The nanobody in this run covered a patch of β-sheet, along with the neighboring helices and loops, on an OmpA-like domain-containing protein from Comamonadaceae. The surface mixed exposed backbone, hydrophobic side chains and charged groups.

Target sequence: MIYFDYNSSEIKPEGVELIDAHARFLIANKTRQVSLEGHTDERGGREFNLALGQKRAEAVRTRMRLQGVTDIQMEAVSFGKEKPAAAGNDDAAHAQNRRAEINYAR

Starting nanobody: QVQLVESGGGLVQAGGSLRLSCAASGSISSINLMGWYRQAPGKERELVAAITIRFGFTYYADSVKGRFTISRDNAKNTVYLQMNSLKPEDTAVYYCAAQRRFSGREYWGQGTQVTVSS

Computed backbone of the complex, before any changes:
């Protein structure tokens, strides 16, 4: 998973390393497909969080394209705050929910 | 502009099955995700199931896993929700939603009532 700071879609240095590893795998495995899913914590309105989640997913997609992955292997979607990874309202739960997931097909 | 039309709701006894359909029309090439939400009286709307349009990745709420199946027919621009082993707790208005690529903007149907009697 790629984690983000509050209200940010900027990819942290550790996230860049993880994305680049997945990109190398996808380049070597042209038949593999991924869903890039953006998520937020629960703070803020539904529409704002859907847009923020989409920006997070697109940031991962853009980094993978720069590494040579083509769009034939990727799709980017957002769940906003609708699919939390951690329940609750504390800082730890928020940090786990501010994420983009890289999910492989099949 | 995208329009969503739901059908297939109704009254069914516990243990029964229903199949919901959501037909999409309009500027549908911009849609990347479709799904079903539900809202019971006095409760918040919740995500039930979703499917990605290109690759068909599926997502389910824990409360429906193993009982509900979402599927798509891209030739008809239609998404289905097969609901099996229905429980009274599944009683709700079910809304189809579609999400626009890049922005995450949502389009909603008007809803279809599902009532499960014991």
């Amino acid at each position: 998973m790629i984690y983000f700071d509050y209200n940010s879609s900027e990819i942290k240095p550790e996230g860049v390393e993880l994305i680049d590893a997945h990109a190398r795998f996808l380049i070597a495995n042209k038949t593999r497909q991924v869903s890039l899913e953006g998520h937020t914590d629960e703070r803020g309105g539904r529409e704002f969080n859907l847009a923020l989640g989409q920006k997070r997913a697109e940031a991962v997609r853009t980094r993978m394209r720069l590494q040579g992955v083509t769009d034939i292997q990727m799709e980017a979607v957002s769940f906003g705050k609708e699919k939390p990874a951690a329940a609750g309202n504390d800082d730890a739960a928020h940090a786990q929910n501010r994420r983009a997931e890289i999910n492989y097909a099949r | 502009q995208v329009q969503l039309v739901e059908s297939g709701g109704g009254l069914v006894q516990a243990g029964g099955s229903l199949r919901l359909s959501c037909a999409a029309s309009g500027s549908i090439s911009s849609i990347n995700l479709m799904g079903w939400y539900r809202q019971a009286p006095g409760k918040e709307r919740e995500l039930v199931a979703a499917i990605t349009i290109r690759f068909g990745f599926t997502y389910y709420a824990d409360s429906v896993k193993g009982r509900f199946t979402i599927s798509r027919d891209n030739a008809k621009n239609t998404v289905y929700l097969q609901m099996n082993s229905l429980k009274p707790e599944d009683t709700a208005v079910y809304y189809c939603a579609a999400q626009r690529r890049f922005s995450g903007r949502e389009y909603w149907g008007q809803g279809t009532q599902v009532t499960v009697s014991s």

All structures and binding outcomes here were computer predictions, not measurements. Numbering runs sequentially along each chain instead of following an antibody scheme. Mutations always refer to the nanobody, and the residues they contact belong to the target. Each step was built on the current lead, initially the starting nanobody, and compared with it.

## Step 1: positions 33, 59 and 102

Leu33Tyr, Tyr59Asn and Phe102Glu came first. Leu33 in CDR1 had rested on the target's Val77 and Phe79, Tyr59 in CDR2 had hydrogen-bonded to Ser35 and Glu37 beside Phe79, and Phe102 in CDR3 had touched Glu58.

The variant was predicted to bind about as tightly as the current lead, which stayed. Tyr33 added a hydrogen bond to Ser78's backbone, Asn59 bonded to Glu37 and Lys83, and Glu102 made little contact. Gains and losses may have canceled.

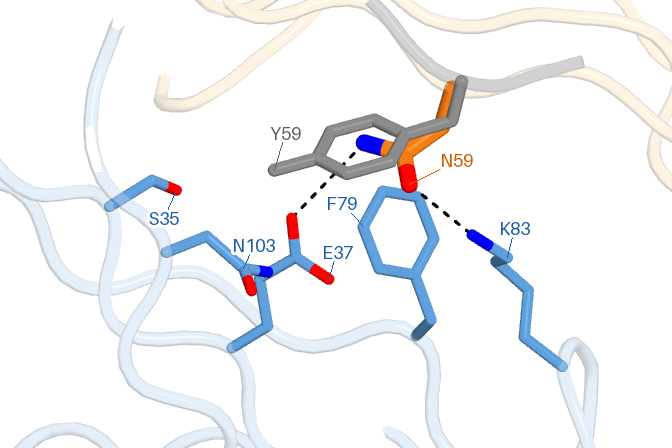
Tyr59Asn near the target's Ser35, Glu37, Phe79 and Lys83, with the old side chain gray, the new one orange and target residues blue. Here and below, any dashes link polar atoms that lie close in one sampled model; the description keeps to bonds found in a majority of the models.

## Step 2: positions 33, 55 and 103

This step combined Leu33Phe, Phe55His and Ser103Leu. Leu33 had covered Val77 and Phe79, while Ser103 only grazed a target helix. Phe55 in CDR2 had nestled among the target's Gln33, Val34, Gln73, Met74 and Glu75.

What the trio did, basically, was reduce predicted binding. No reliable pose emerged, leaving the cause open, though a smaller, more polar histidine might have filled Phe55's site poorly.

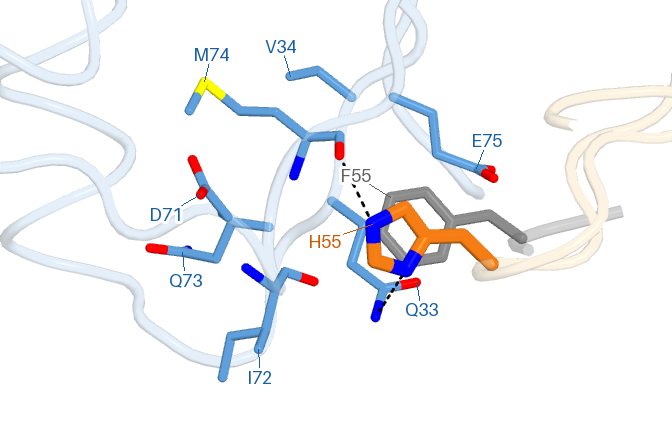
Phe55His beside the target's Gln33, Val34 and Gln73 to Glu75.

## Step 3: positions 54 and 57

Arg54Lys and Phe57Asn both altered CDR2. Arg54 had hydrogen-bonded to the backbone of Asp71 and Met74, and Phe57 had lain across the target's Val34, Ser35 and Asn103 to Ala105.

When modeled, the pair appeared to leave binding essentially unaffected and was not kept. Lys54 preserved those backbone bonds, while Asn57 bonded to Ser35 and touched Ala105. Apparently either cation could serve the backbone carbonyls, and the ring at 57 was dispensable.

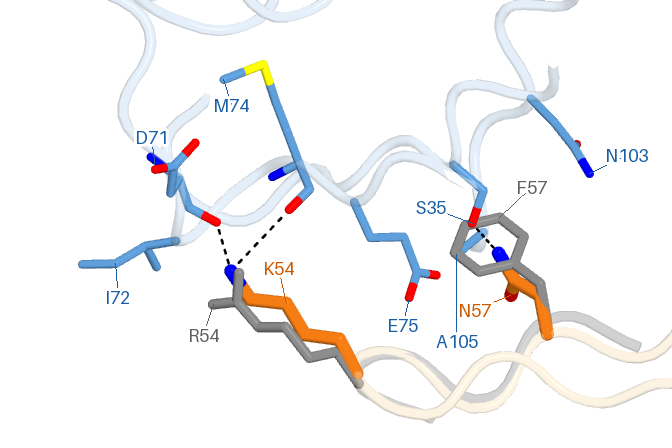
Phe57Asn and Arg54Lys with the target's Ser35, Asp71, Met74 and Ala105.

## Step 4: positions 55 and 103

Phe55Ser removed the ring lodged between the target's Val34 and Met74, and Ser103Met lengthened a CDR3 residue that had hardly reached Leu50, Ala51 and Gln54.

The complex was computed to be far weaker than the current lead's, with no dependable pose. Serine probably could not replace the ring's packing, but bulk at 103, also present in step 2, could have contributed.

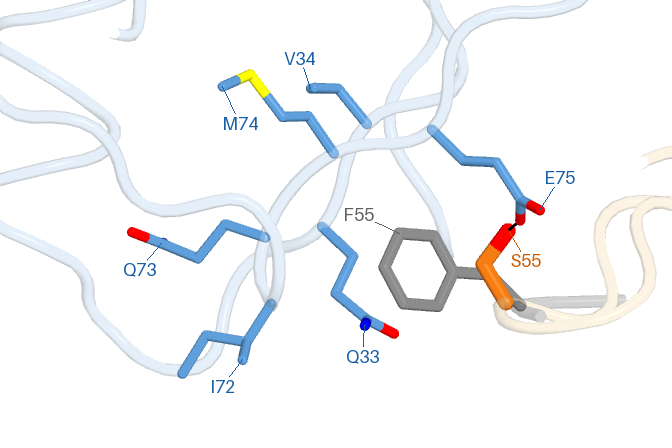
Phe55Ser against the target's Gln33, Val34, Met74 and Glu75.

## Step 5: positions 33, 57 and 102

Leu33His, Phe57Leu and Phe102Tyr changed one residue per CDR. The originals had contacted Val77 and Phe79, the patch around Ala105, and Glu58, respectively.

Together they lowered predicted binding. His33 lost Val77, Leu57 retained only Ala105, and Tyr102 found no stable partner. The binder's Gln99 also lost its hydrogen bond to Ser78's backbone, so the cost may have been spread across several sites.

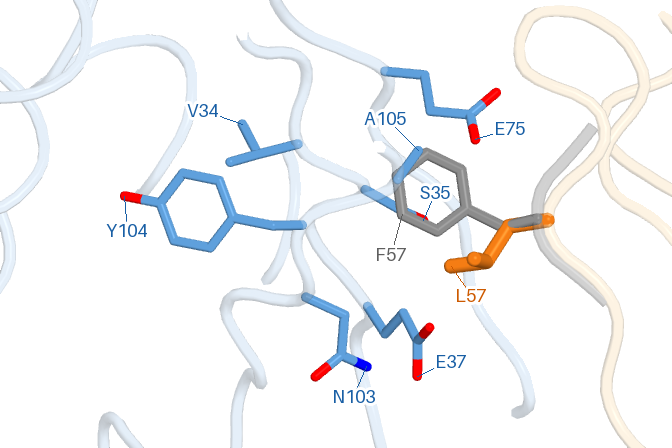
Phe57Leu near the target's Val34, Ser35, Tyr104 and Ala105.

## Step 6: positions 55 and 56

Phe55Asp and Gly56Ser changed neighbors in CDR2. Phe55 had packed against Val34 and Gln73 to Glu75, whereas Gly56 only brushed Glu75.

In the model, this pair appeared to impair binding severely, and no convincing pose was found. Aspartate would have put a negative charge beside Glu75 while removing the ring. Losing glycine might also have strained the turn.

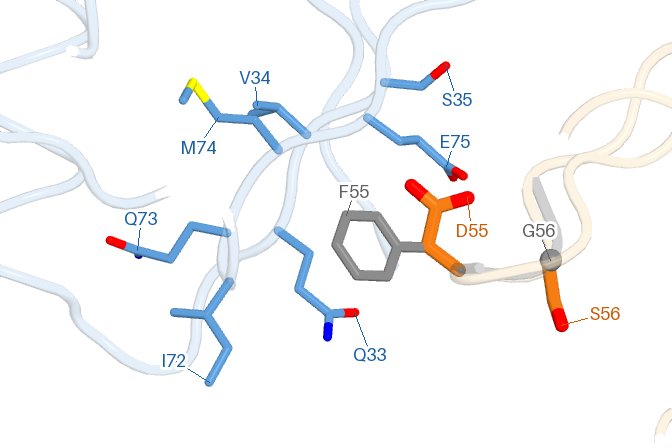
Phe55Asp and Gly56Ser laid onto the earlier design's pose, near the target's Val34, Met74 and Glu75.

## Step 7: positions 52 and 103

Next came Thr52Val and Ser103Thr. Thr52 in CDR2 had hydrogen-bonded to Glu75 and packed on it and Val77, while Ser103 sat at the interface's edge.

The variant was predicted to bind more tightly and became the current lead. Val52 still leaned on Glu75, which now formed salt bridges with the binder's Arg54 and Arg101, although its bonds to the CDR2 backbone disappeared. Thr103 remained peripheral. Replacing the hydroxyl at 52 with a methyl may have freed the carboxylate to pair with the arginines.

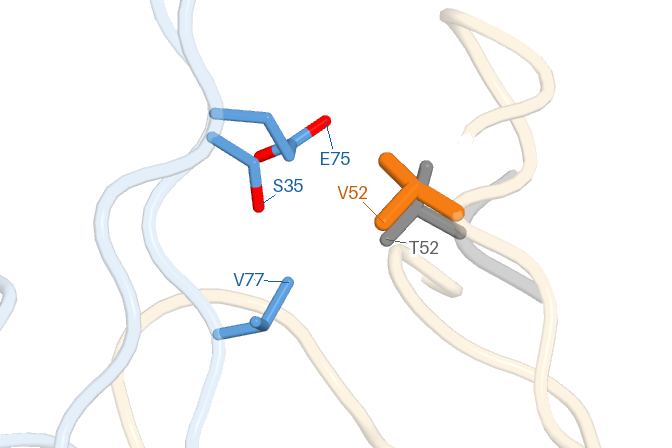
Thr52Val with the target's Ser35, Glu75 and Val77.

## Step 8: positions 33 and 99

Leu33Tyr returned alongside Gln99Thr. Leu33 had sat on Val77 and Phe79, and Gln99 in CDR3 had hydrogen-bonded to Ser78's backbone.

Their net effect was a sharp drop in predicted binding. Tyr33 kept both packing partners, but Thr99 had no lasting contact. Since step 1 had tolerated Tyr33, the likelier problem was that threonine was too short to reach the strand.

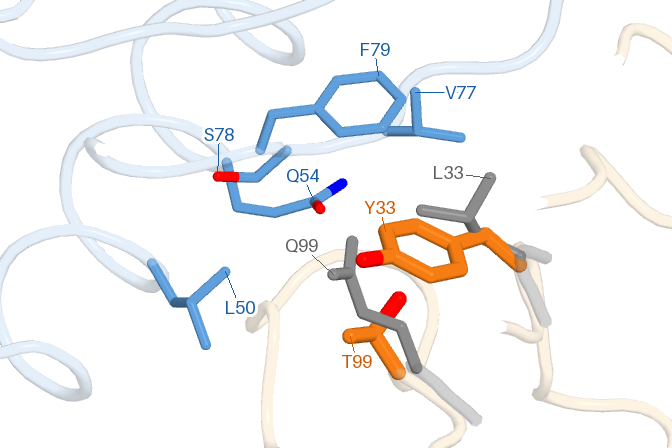
Leu33Tyr and Gln99Thr along the target's Val77, Ser78 and Phe79.

## Step 9: positions 32 and 55

Asn32Lys was paired with Phe55Gln. Asn32 in CDR1 had hydrogen-bonded to Ala76's backbone between Glu75 and Val77, and Phe55 still occupied its site by Val34 and Met74.

Modeling suggested that binding was badly impaired, and it yielded no trustworthy pose. Either the short amide's backbone bond or the ring's packing could have been the decisive loss.

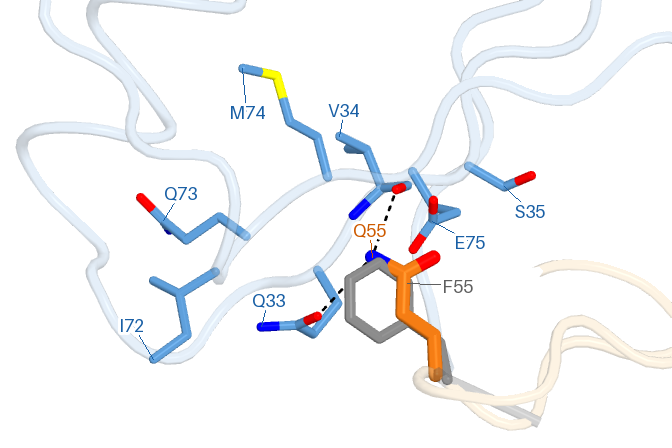
Phe55Gln among the target's Gln33, Val34, Met74 and Glu75.

## Step 10: positions 33 and 57

Leu33Pro and Phe57Tyr replaced the leucine on Val77 and Phe79 and the ring spanning the target's Gln33 to Ser35, Tyr104 and Ala105.

This variant was expected to bind far less tightly than the current lead and could not be placed reliably. Proline, which restricts the backbone and lacks an amide hydrogen, may have distorted CDR1, though the tyrosine was not tested alone.

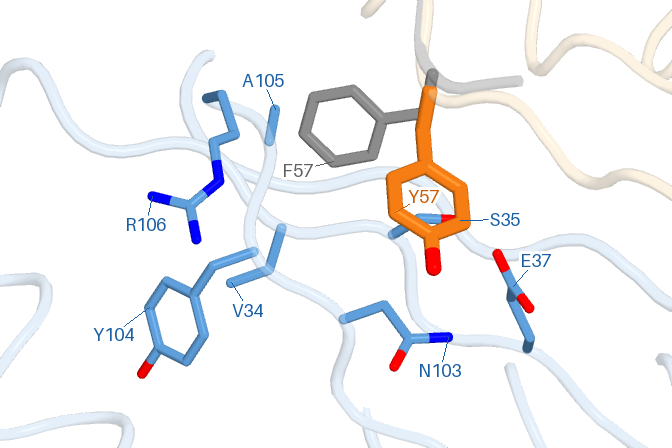
Phe57Tyr near the target's Val34, Ser35, Tyr104 and Ala105.

## Step 11: positions 57 and 59

Phe57Arg and Tyr59Phe followed. Phe57 had covered the patch around Ala105, and Tyr59 had hydrogen-bonded to the target's Ser35 and Glu37.

What they did, basically, was leave predicted binding as it was, so the current lead stood. Arg57 formed a salt bridge with Glu37, and Phe59 packed against Glu37, Phe79 and Lys83. The new charge pair may have compensated for the missing hydroxyl.

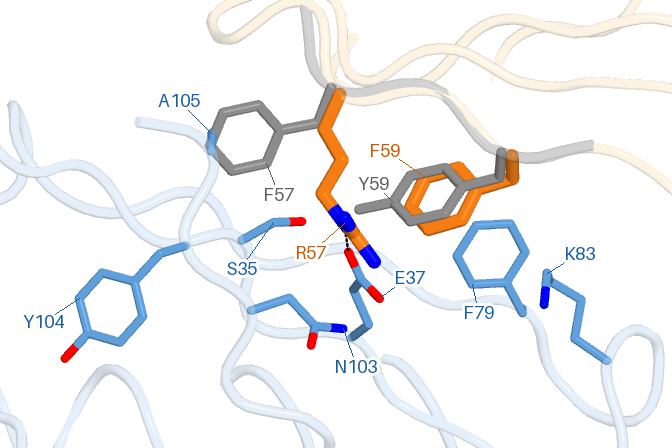
Phe57Arg and Tyr59Phe with the target's Ser35, Glu37, Phe79 and Lys83.

## Step 12: positions 54 and 103

Arg54Lys was combined with the reversion Thr103Ser. Arg54 had engaged Glu75's carboxylate and the backbone of Asp71 and Met74, while Thr103 skimmed the target's Ala51 and Gln54.

Modeled binding appeared about unchanged, and neither mutation was adopted. Lys54 held the backbone bonds without the salt bridge, and Ser103 stayed marginal. This hinted that Val52 mattered more than Thr103 in step 7, and that the salt bridge at 54 was optional.

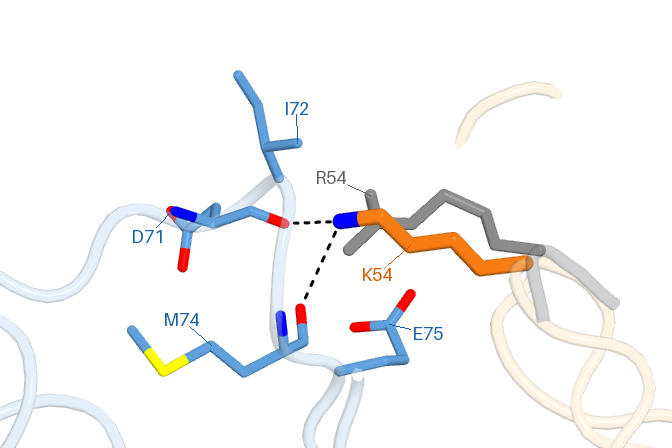
Arg54Lys beside the target's Asp71, Ile72, Met74 and Glu75.

## Step 13: positions 32, 101 and 102

This step introduced Asn32Phe, Arg101Lys and Phe102Ile. Asn32 had bonded to Ala76's backbone, Arg101 in CDR3 had paired with Glu75, and Phe102 had only light contacts.

The predicted complex was much weaker than the current lead's, and its pose was uncertain. Phenylalanine could not supply asparagine's side-chain hydrogen bond, and lysine may have been a poorer partner for Glu75.

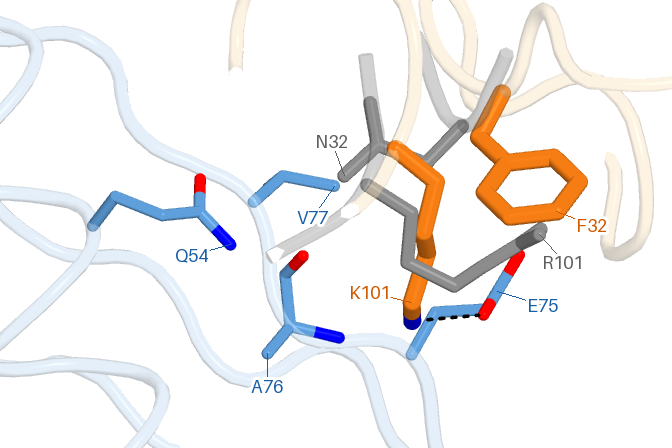
Asn32Phe and Arg101Lys near the target's Gln54, Glu75, Ala76 and Val77.

## Step 14: positions 99, 101 and 103

Gln99Val, Arg101Lys and Thr103Ser all fell in CDR3. Gln99 had bonded to Ser78's backbone, Arg101 had bridged to Glu75, and Thr103 had scarcely touched the target.

The combination cut predicted binding steeply. All three new residues made only glancing contact, and the binder's Tyr59 lost its hydrogen bonds. Ser103 had been tolerated before, which pointed toward positions 99 and 101 without separating them.

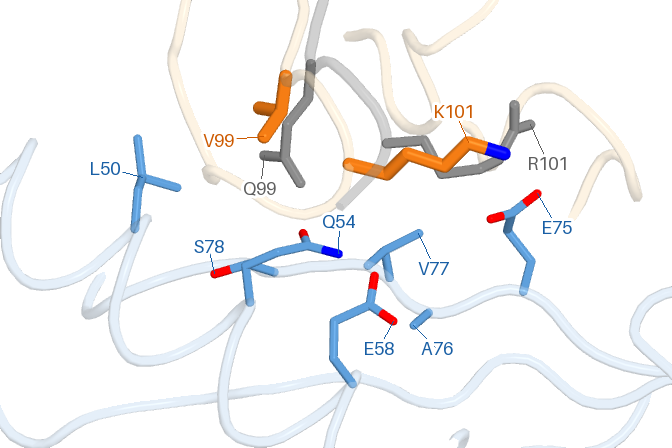
Arg101Lys and Gln99Val with the target's Leu50, Glu75, Ala76 and Ser78.

## Step 15: positions 32, 33 and 59

Asn32Arg, Leu33Ile and Tyr59Arg came together. Asn32 had bonded to Ala76's backbone, Leu33 had covered Val77 and Phe79, and Tyr59 had bonded to Ser35 and Glu37.

As modeled, they appeared to weaken binding greatly. Ile33 kept its packing, and Arg32 and Arg59 formed salt bridges with Glu75 and Glu37, respectively. However, the Ala76 bond and Arg101's salt bridge vanished, so the added charges seemed to displace more useful interactions.

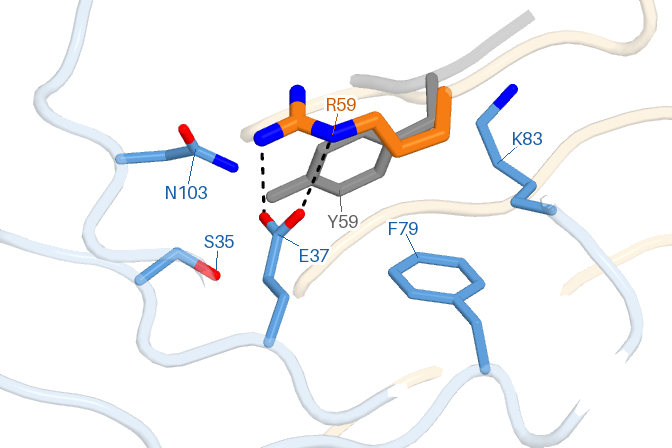
Tyr59Arg near the target's Ser35, Glu37, Phe79 and Lys83.

## Step 16: positions 57, 102 and 106

The mutations were Phe57Asn, Phe102Gly and Glu106Gln. Phe57 had spread over the Ala105 patch, Phe102 had brushed the helix bearing Glu58, and Glu106 in CDR3 had formed a salt bridge with Arg46 while touching Leu50.

The variant was computed to bind more tightly and became the current lead. Asn57 kept only Ala105, Gly102 hardly touched the target, and Gln106 retained Leu50 without the salt bridge. The binder's Arg54 gained a bond to Ile72's backbone, and Phe55 reached Ala105. Trimming bulk may have let the loops settle, but the contacts did not clearly explain the gain.

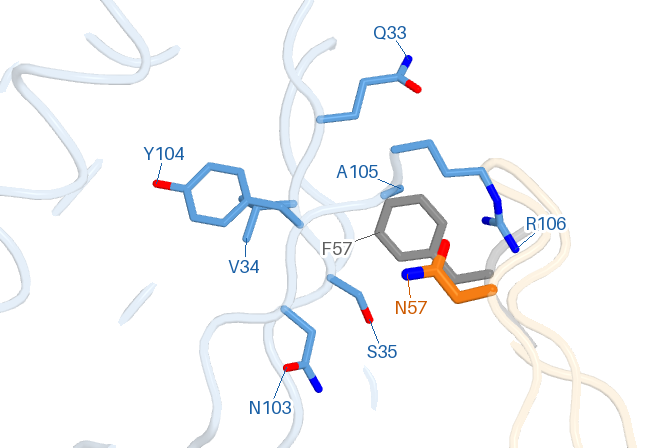
Phe57Asn with the target's Val34, Ser35, Tyr104 and Ala105.

## Step 17: positions 33 and 104

Leu33Ile reshaped the residue on Val77 and Phe79, and Gly104Ala added a methyl where CDR3 passed lightly over the target's Leu50 and Gln54.

What this did, basically, was reduce predicted binding. Ile33 kept its partners and Ala104 packed on Leu50 and Ala51, but the binder's Asn32 and Gln99 lost packing with Val77 and Ser78. Either mutation could have nudged the loops off the strand.

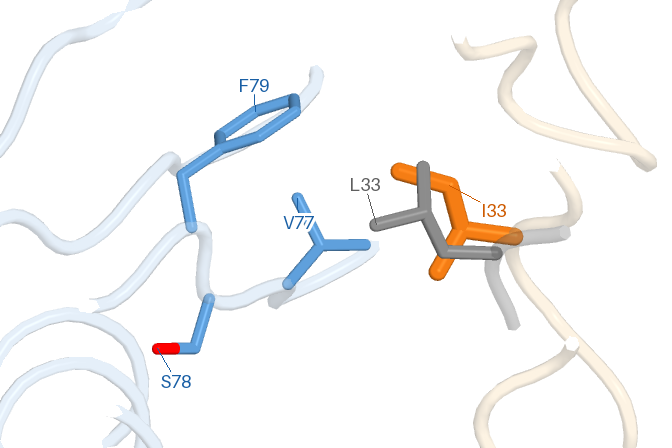
Leu33Ile against the target's Val77, Ser78 and Phe79.

## Step 18: positions 56, 57 and 101

Gly56His, Asn57Gly and Arg101Tyr were tried together. Gly56 had lacked a consistent partner, Asn57 had touched Ala105, and Arg101 had paired with Glu75.

In the model, binding appeared heavily impaired. His56 and Gly57 made no stable contacts, and Tyr101 merely grazed Glu75. The lost salt bridge was a plausible cause, as was moving the glycine within the CDR2 turn.

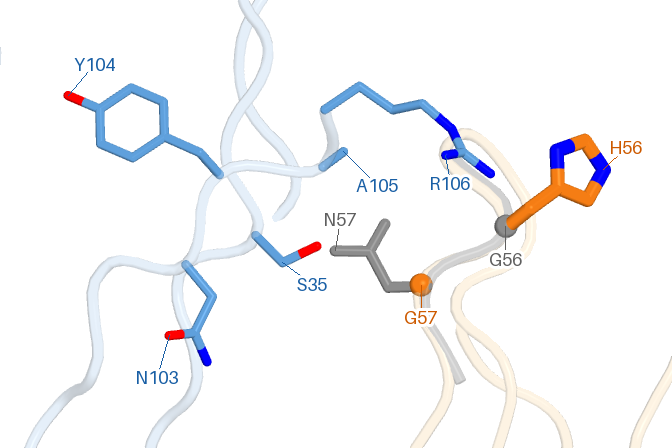
Asn57Gly and Gly56His near the target's Ser35, Asn103, Tyr104 and Ala105.

## Step 19: positions 52, 57 and 103

Val52Ile accompanied the reversions Asn57Phe and Thr103Ser. Val52 had packed on Glu75, Asn57 had touched Ala105, and Thr103 had remained at the margin.

The variant was predicted to bind about as tightly as the current lead and was not adopted. Ile52 reached Val77 and Phe57 regained its broad patch, but Asn32 lost Val77 and Phe55 lost Ala105. The larger side chains seemed mostly to take over their neighbors' contacts.

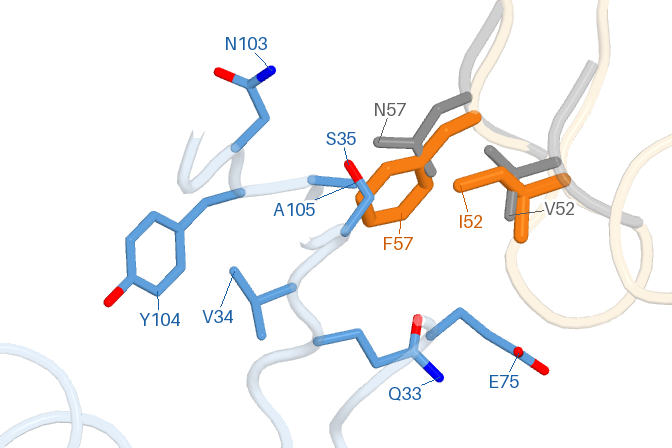
Asn57Phe and Val52Ile with the target's Val34, Glu75, Val77 and Ala105.

## What the target favored

The best design came from step 16 and carried Thr52Val, Phe57Asn, Phe102Gly, Ser103Thr and Glu106Gln. It was predicted to bind far better than the start, with a confidently modeled interface.

Final nanobody: QVQLVESGGGLVQAGGSLRLSCAASGSISSINLMGWYRQAPGKERELVAAIVIRFGNTYYADSVKGRFTISRDNAKNTVYLQMNSLKPEDTAVYYCAAQRRGTGRQYWGQGTQVTVSS

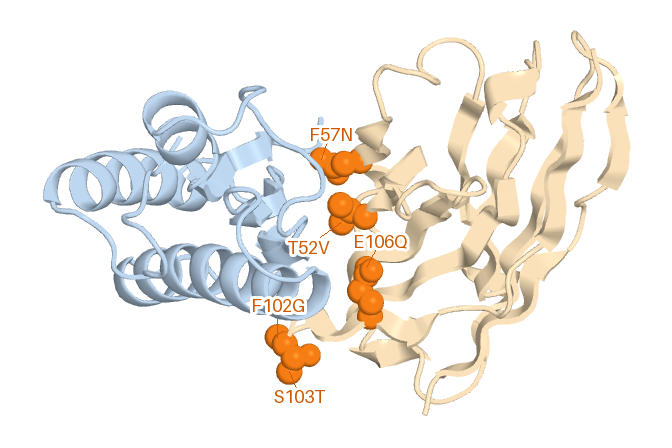
The final complex, with the target pale blue, the binder pale orange and side chains that differ from the start as orange spheres.

No mutation was tested alone, so these preferences were inferred from combinations. The predictions favored a binder that gripped the target's strand from Met74 to Phe79. Asn32 and Gln99 supplied amides for backbone hydrogen bonds, Leu33 covered Val77 and Phe79, and Phe55 filled the site by Val34 and Met74. Around Glu75, they favored a branched hydrophobic residue at binder position 52, arginine at 101, and arginine or lysine at 54 to reach nearby backbone carbonyls.

Binder positions 57 and 59 accepted several chemistries, 102 needed no ring, and 106 needed no charge. The predictions argued against polar replacements for Phe55, long or bulky residues at 32, short ones at 99, proline at 33, bulk at 103, and replacing Gly56 or Arg101. Extra salt bridges or packing did not pay when they came at the expense of the grip on that strand.